# Mutating a minibinder against archaeal ribosomal protein eS17

The target is the small ribosomal subunit protein eS17 from Archaea.

Target sequence: MGRIKQASLKRVANDLMENYGGEFTTDFDTDKFKVQEHTDVRSKKIRNRIAGYIVKVTRNKEAEERKEQESLIESSDSKPTDMEQE

Starting binder sequence: GPPYTIEIEEDDDGTLYINLDYDGKDYDIIITPDPNDPNTVLVEINGGEPMIVPKKYVPKLKGDYLKVTKKQASKDINKFVDLLIRLIAQQ

In silico complex, binder last:
């Protein structure tokens, strides 16, 4: 089993999320299965590492989307001057 | 305690990718710098919720890679594995 470079691992994970993003969740076991389904990576260790990275990115993305929605609500609700110019 | 094998790989941004084989089970662990506190790290075990851990408990690698069994591990690595096992038990 050859060692996969971290840049290649992230590239594979990002490609999976672009092509199959609706199938990936924040559930590690589910994402491990989906990685196995959609790649030809034979190493269980590497597949698990890809899945862990996908869970991490997905969790962070959902948190950022939640924060962005909260910011939009606060901006529209609290202060008309939030659109002030430079 | 029980035998283990730990494999640690460090990314350019300071992220650790860890595989721990302990008690017949494989644990996939990611440790990242805490963006909110330079003195802590975030530990995610098998895609679980991040746990905040003091950075001082994470050993410094001489390079960016280590793979050792319990018998091969230094005292610092053994203490680190003991910490990981305790965090696993909290899951």
């Amino acid at each position: 089993m050859g060692r996969i470079k971290q840049a290649s691992l992230k590239r594979v994970a990002n490609d999976l999320m672009e092509n199959y993003g609706g199938e990936f969740t924040t559930d590690f076991d589910t994402d491990k299965f989906k990685v196995q389904e959609h790649t030809d990576v034979r190493s269980k260790k590497i597949r698990n590492r890809i899945a862990g990275y996908i869970v991490k990115v997905t969790r962070n993305k959902e948190a950022e989307e939640r924060k962005e929605q909260e910011s939009l609500i606060e901006s529209s609700d609290s202060k008309p001057t939030d659109m002030e110019q430079e | 305690g029980p035998p283990y094998t730990i494999e640690i790989e460090e990314d350019d941004d300071g992220t650790l990718y860890i595989n721990l084989d302990y008690d017949g089970k494989d644990y996939d662990i990611i440790i990242t710098p805490d963006p909110n506190d330079p003195n802590t790290v975030l530990v995610e075990i098998n895609g679980g919720e991040p746990m905040i851990v003091p950075k001082k408990y994470v050993p410094k690698l001489k390079g960016d890679y280590l793979k050792v069994t319990k018998k091969q591990a230094s005292k610092d690595i053994n203490k680190f594995v003991d910490l990981l096992i305790r965090l696993i038990a909290q899951q």

All structures and outcomes here are computed predictions, with no measured affinities behind them.

## Round 1: E9D/P50Y

Binder Glu9, on the first strand, packs against target Arg3 and Gln6, hydrogen-bonds to Gln6 and forms a salt bridge with Arg49. The binder's loop residue Pro50 only grazes target Arg59.

The pair ranks lower than the starting design, which remains the running best. The complex is too uncertain to read new contacts from. Aspartate keeps the charge but may be too short to reach the same partners, though the bulky tyrosine could also be responsible.

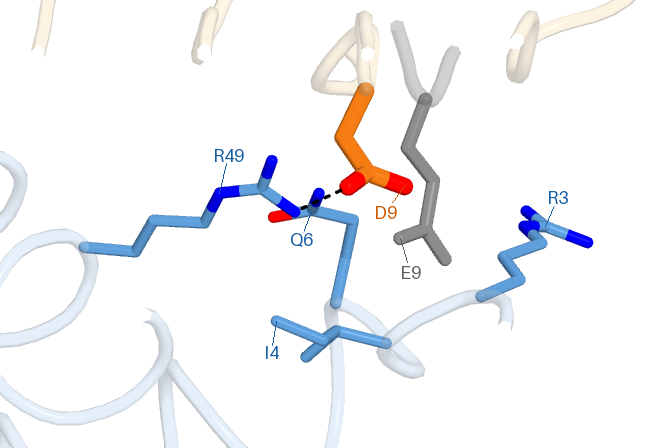
E9D near target Arg3, Gln6 and Arg49, with the old side chain in gray, the new one in orange and target residues in blue. Dashes in these pictures mark polar contacts in a single prediction; the discussion ignores those that don't recur across predictions.

## Round 2: D28R

On the binder's third strand, Asp28 rests against target Phe28 and Asn48 and hydrogen-bonds to the latter.

This mutation is expected to reduce affinity and is dropped. No reliable binding mode emerges. A long, positive side chain probably fits poorly where a short acid sat, especially on a target face rich in lysine and arginine.

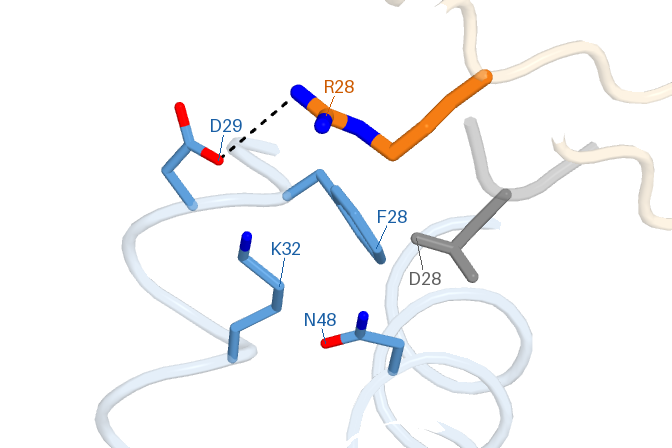
D28R with target Phe28, Asp29, Lys32 and Asn48.

## Round 3: E7Q/D26G

Binder Glu7, on the first strand, forms a salt bridge with target Lys45. Asp26, on the binder's third strand, has no consistent partner.

The modelled interaction gets weaker, and the binder's placement becomes uncertain. Both mutations remove a negative charge, and glycine may also loosen the strand, so the loss cannot be assigned to either one.

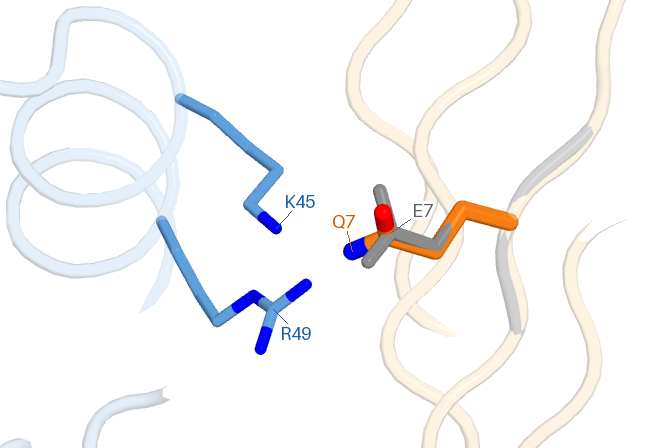
E7Q overlaid on the earlier design's pose, with target Lys45 and Arg49.

## Round 4: D11K/I30Y

Asp11, on the binder's first strand, lies against target Gln6 and pairs with Lys10. Binder Ile30, on the third strand, sits on target Gly52.

Together these are predicted to be very harmful, and no dependable complex results. Lysine could repel target Lys10, while tyrosine may be too large for the close approach to the helix at Gly52. Either could account for the drop.

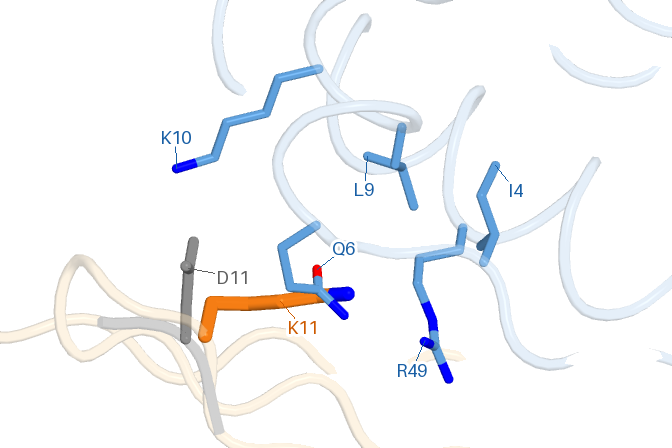
D11K overlaid on the earlier design's pose, with target Gln6, Lys10 and Arg49.

## Round 5: D26N

This changes binder Asp26 alone, a residue with no lasting target contact in the starting design.

The variant ranks lower and has no well-defined docking position. The contacts don't explain this. Since asparagine is about the same size, the negative charge itself may matter, perhaps by attracting the basic target from a distance.

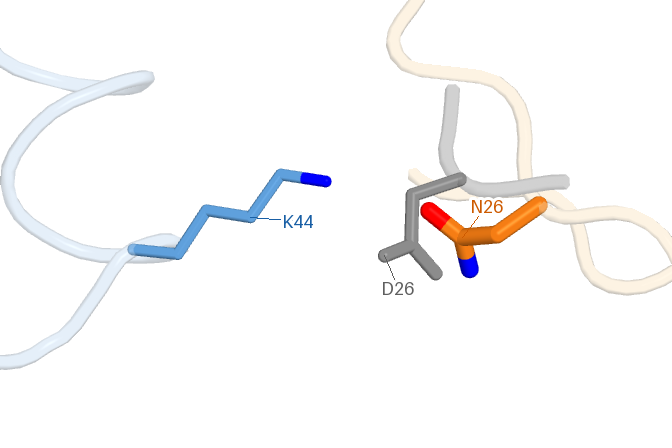
D26N beside target Lys44.

## Round 6: D13E

From a binder loop, Asp13 makes a salt bridge with target Lys10.

Lengthening it is expected to reduce affinity, and the model cannot place the binder with confidence. The charge is unchanged, so the cause may be geometric: aspartate often suits tight turns better than glutamate does.

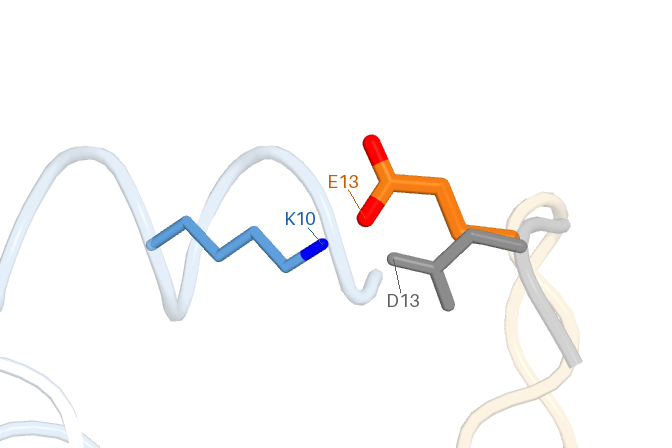
D13E overlaid on the earlier design's pose, with target Lys10.

## Round 7: D13Y/N46Y

Two binder loop residues become tyrosine: Asp13, the partner of target Lys10, and Asn46, which lies against target Phe28.

The modelled interaction gets much weaker, with no trustworthy arrangement to inspect. Tyrosine at 13 gives up the salt bridge, and a ring at 46 may crowd Phe28 rather than stack on it. Their effects cannot be separated.

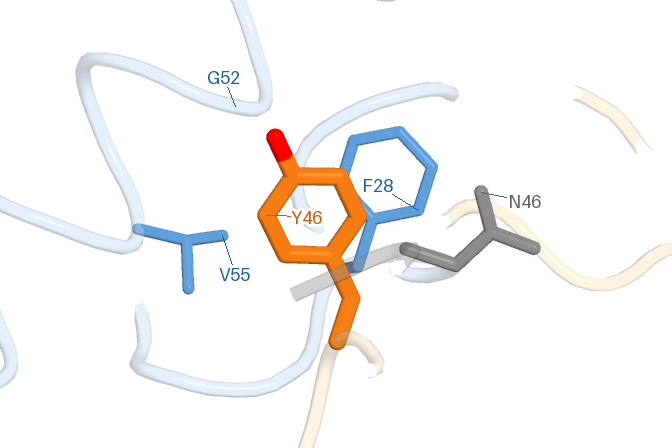
N46Y with target Phe28, Gly52 and Val55.

## Round 8: E9I/D11N

On the binder's first strand, Glu9 contacts target Arg3, Gln6 and Arg49, while Asp11 contacts Gln6 and Lys10.

The combination is predicted to be harmful and leaves the binding mode unresolved. Neither replacement can form a salt bridge, so the strand plausibly loses some of its attraction to the target's basic residues.

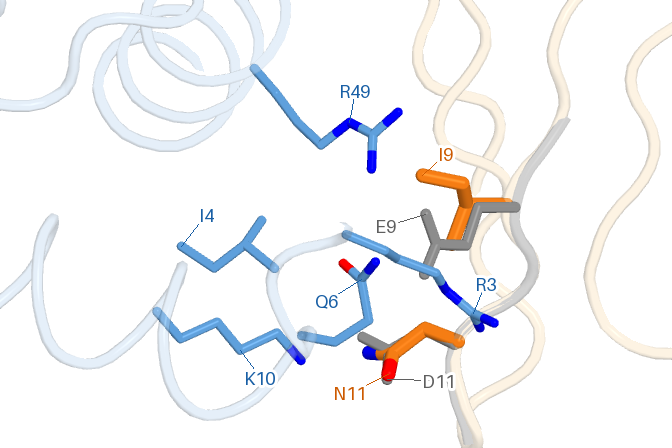
E9I/D11N overlaid on the earlier design's pose, with target Arg3, Gln6, Lys10 and Arg49.

## Round 9: G48L/E49A

In a binder loop, Gly48 hydrogen-bonds through its backbone to target Arg59. Its neighbor Glu49 makes only marginal contact with that arginine.

This pair ranks lower, so the starting design is still the running best. The new contacts are too uncertain to describe. Leucine may disfavor a backbone shape that glycine allows, and alanine removes an acid near Arg59.

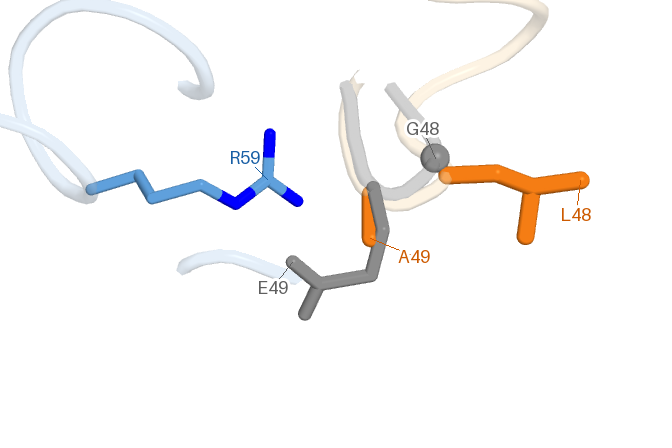
G48L/E49A overlaid on the earlier design's pose, with target Arg59.

## Round 10: Y65F

Tyr65, on the binder's sixth strand, just brushes target Arg3.

Removing its hydroxyl is expected to enhance affinity greatly, and this variant becomes the running best. Phe65 packs against Arg3, and binder Glu7 gains a salt bridge with target Arg49. The less polar ring may settle more easily along the arginine side chain, although that is a small change for so large an effect.

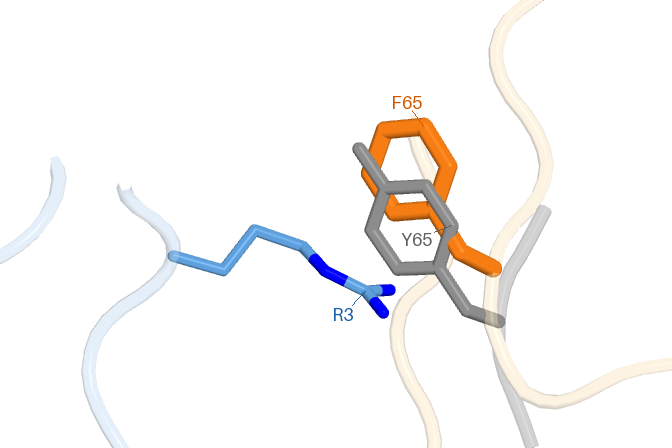
Y65F next to target Arg3.

## Round 11: I30T/F65Y

Binder Ile30, which rests on target Gly52, becomes threonine. Binder Phe65, which packs against target Arg3, returns to tyrosine.

The modelled interaction gets stronger, making this the running best. Neither new residue holds a steady target contact, and the binder shifts. Binder Asp28 now packs against target Arg49 and forms a salt bridge with it, while binder Glu9 pairs with target Lys45. Glu7 loses its bridge to Arg49, and Glu9 loses a bridge to Arg3 and its hydrogen bond to Gln6.

With Tyr65 restored, this design differs from the start only by I30T, so that mutation accounts for the gain over the start. Threonine keeps the branching that suits a strand but is smaller and more polar, which may let the sheet settle with Asp28 against Arg49.

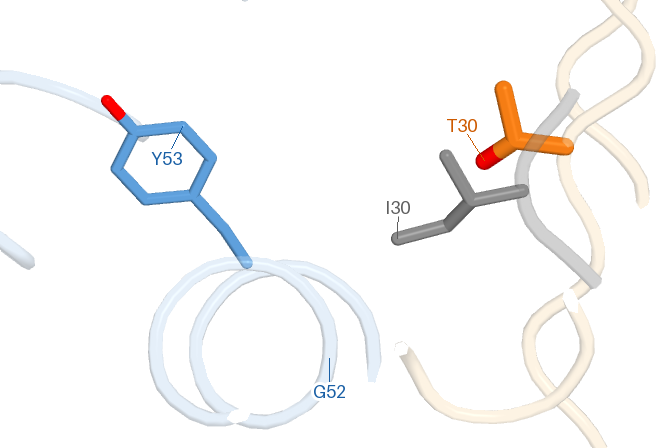
I30T with target Gly52 and Tyr53.

## Round 12: T15N/N19A

Both positions are on the binder's second strand. Thr15 has no regular target contact, and Asn19 lies against target Lys45.

The variant ranks higher, and both mutations are carried forward in the running best. Asn15 stays clear of the target, while Ala19 keeps the contact with Lys45. A methyl group may suit the lysine's hydrocarbon stem better than an amide does, but neither mutation is tested alone.

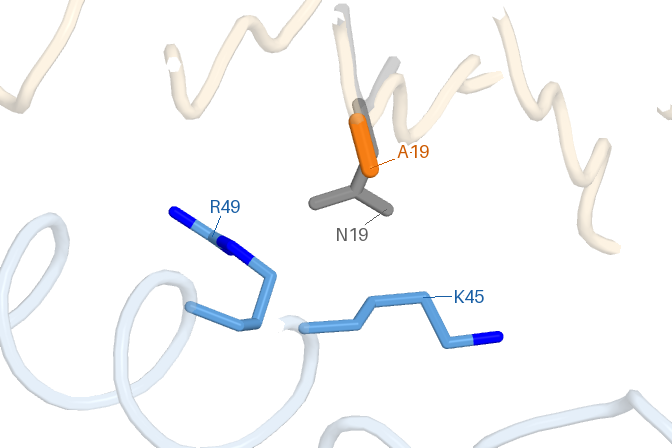
N19A with target Lys45 and Arg49.

## Round 13: D76S

Asp76 is in the binder's first helix and makes no sustained contact with the target.

The mutation is predicted to be harmless but brings no clear gain, so it is not kept. Ser76 also stays off the target. Binder Glu9 picks up a hydrogen bond to the backbone of target Arg3, with no evident benefit. An acid this far from the interface appears dispensable.

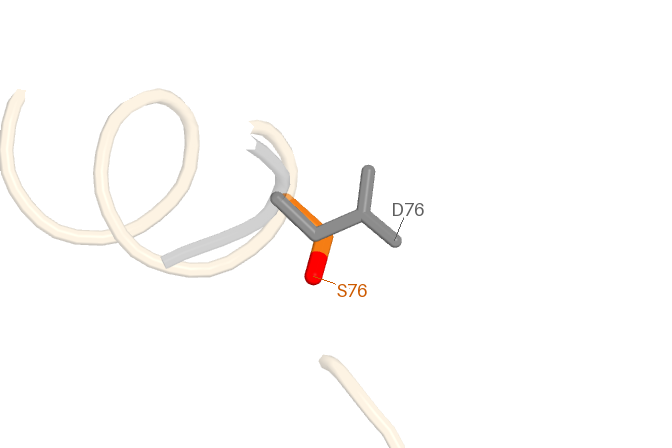
D76S, with no target residue close enough to draw.

## Round 14: Q72N/D76S

The same helix mutation is combined with a change at binder Gln72, in a loop. Neither original residue engages the target consistently.

Predicted affinity is essentially unchanged, and the running best stays. Neither replacement reaches the target, which probably explains why both are tolerated.

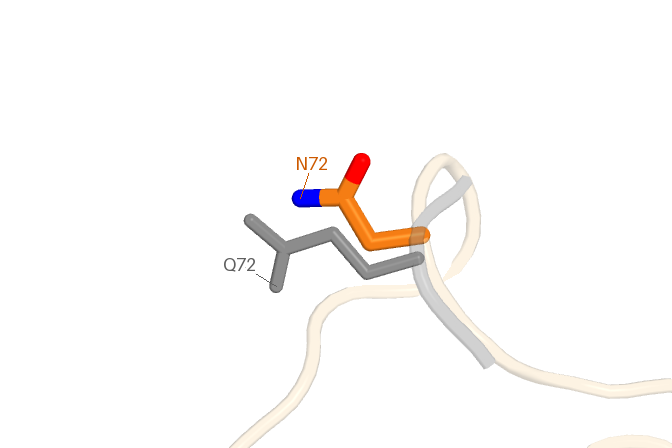
Q72N, with no target residue near enough to show.

## Round 15: D26M/E44K

In the running best, binder Asp26 packs against target Lys44 and forms a salt bridge with it. Glu44, on the binder's fourth strand, does the same with target Lys56.

These mutations are expected to reduce affinity sharply, and the model finds no convincing complex. Both acids are gone, and the new lysine would face target Lys56, plausibly turning attraction into repulsion.

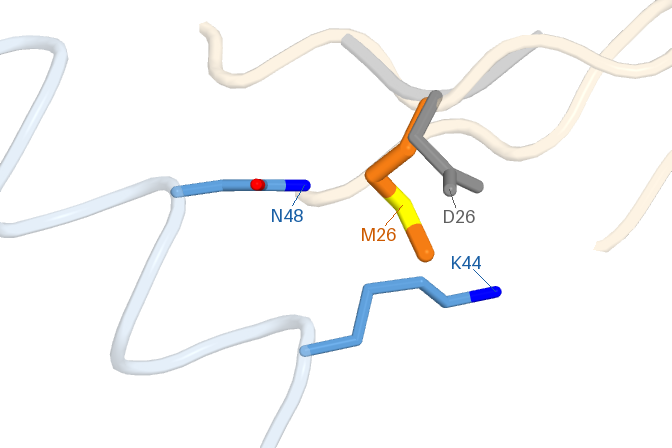
D26M overlaid on the earlier design's pose, with target Lys44 and Asn48.

## Round 16: D26M/G47S

Binder Asp26, the partner of target Lys44, again becomes methionine. The binder's loop residue Gly47 lightly touches target Gly52, Val55, Lys56 and Arg59.

The pair ranks lower and is set aside. Met26 packs against Lys44 and Lys45 but cannot form a salt bridge. Ser47 contacts Gly52 and Val55, hydrogen-bonds to the Gly52 backbone and uses its own backbone to bond to Arg59. Binder Tyr65 also reaches target Gly2.

However, binder Glu44 stops packing against target Lys56, and binder Glu49 loses its salt bridge to Arg59. The added contacts apparently fail to make up for the lost charge pairs.

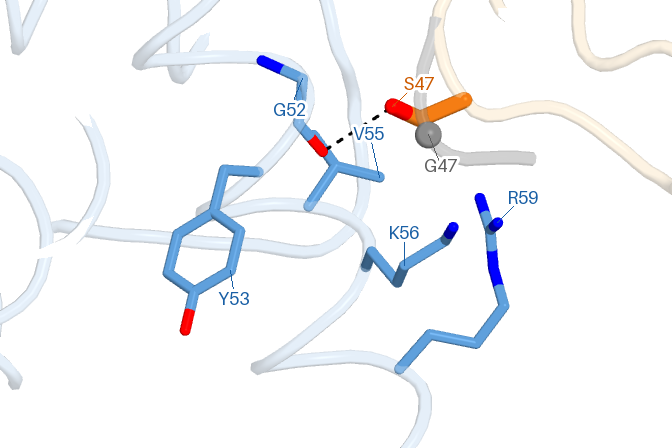
G47S with target Gly52, Val55, Lys56 and Arg59.

## Round 17: D12F/D28F

Asp12, in a binder loop, forms a salt bridge with target Arg3. Binder Asp28 packs against target Phe28, Asn48 and Arg49, and pairs with the charge of Arg49.

The double mutation is predicted to be very harmful. The phenylalanine at 12 finds no stable partner. The one at 28 lies against Asn48, Arg49 and Gly52 but no longer against the target's Phe28. Binder Glu9 gains a bridge to Arg49, yet this and the ring contacts seem poor compensation for the two bridges removed.

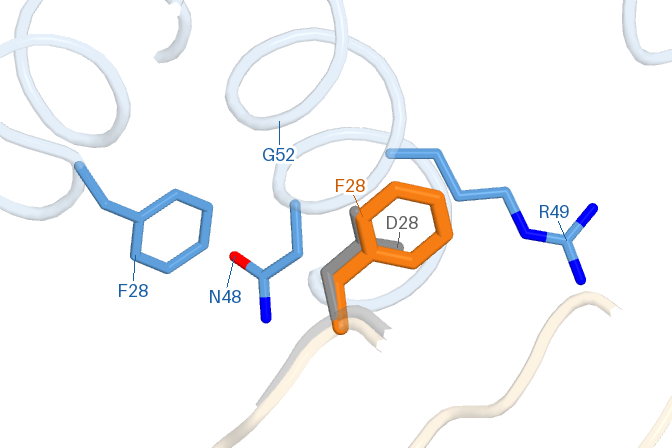
D28F with target Phe28, Asn48, Arg49 and Gly52.

## Round 18: D28E/G47D

Binder Asp28, which pairs with target Arg49, is lengthened. Binder Gly47, which skims the target helix from Gly52 to Arg59, becomes aspartate.

The modelled interaction gets far weaker, and the binder has no reliable position. Extra negative charge is evidently not enough. Glutamate may overshoot the spot that aspartate fills, or Asp47 may crowd the helix.

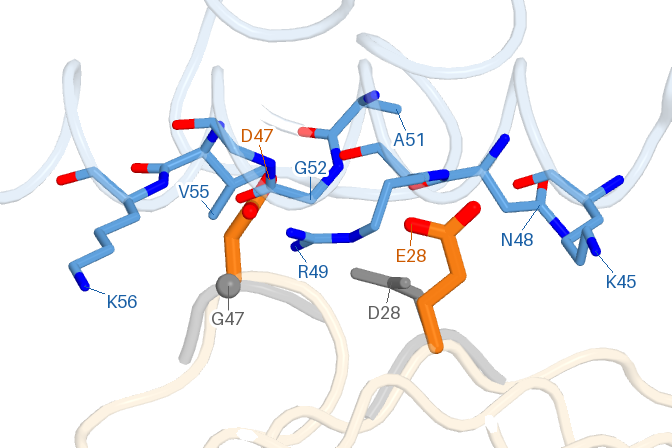
D28E/G47D overlaid on the earlier design's pose, with target Asn48, Arg49, Gly52, Val55 and Lys56.

## Round 19: Y57D

Tyr57 lies in a binder loop and has no persistent contact with the target.

The variant ranks about level with the running best and is not adopted. Asp57 makes no contact either, suggesting that an added acid does little this far from the target.

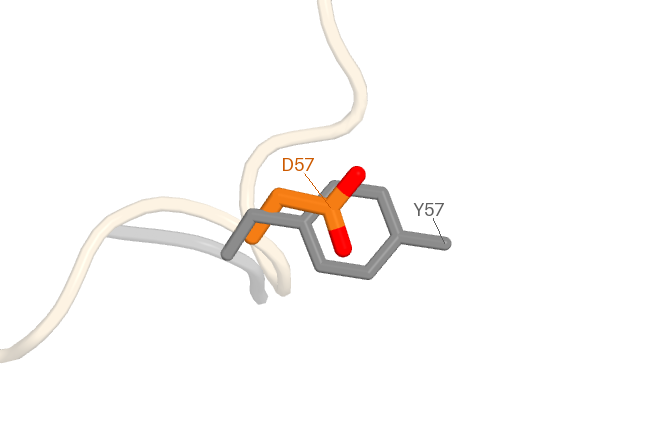
Y57D, with no target residue within drawing range.

## What this target wants from a binder

The best design overall comes from round 12 and carries T15N/N19A/I30T. It ranks far higher than the start, and its interface is predicted with confidence.

Final binder sequence: GPPYTIEIEEDDDGNLYIALDYDGKDYDITITPDPNDPNTVLVEINGGEPMIVPKKYVPKLKGDYLKVTKKQASKDINKFVDLLIRLIAQQ

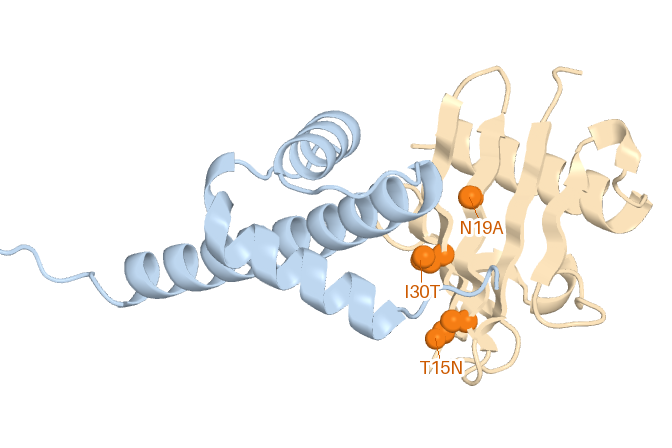
The whole final complex, with the target in pale blue, the binder in pale orange and side chains that differ from the start as orange spheres.

The predictions favor a sheet and loops that present well-placed acids to the target's basic face. Binder Glu7 pairs with target Lys45, Asp12 with Arg3, Asp26 with Lys44, Asp28 with Arg49, Glu44 with Lys56 and Glu49 with Arg59. Binder Glu9 packs against target Arg3 and hydrogen-bonds to the backbone of Ile4. Aspartate looks especially suitable at binder positions 26 and 28, where every variant with a replacement ranks lower, though most include a second mutation.

Among the uncharged binder residues, Tyr17 packs against target Gln6 and Arg49, Ala19 against Lys45, and Asn46 against Phe28. The models favor a small, polar threonine at binder position 30 and retaining the glycines at 47 and 48. Phenylalanine at 65 is predicted to help with Ile30 present but is untested with Thr30.

The predictions argue against putting positive charges opposite the target's lysines and arginines, trading salt bridges for hydrophobic bulk, or assuming that aspartate and glutamate are interchangeable. The substitutions tried away from the interface, at binder positions 57, 72 and 76, make little predicted difference.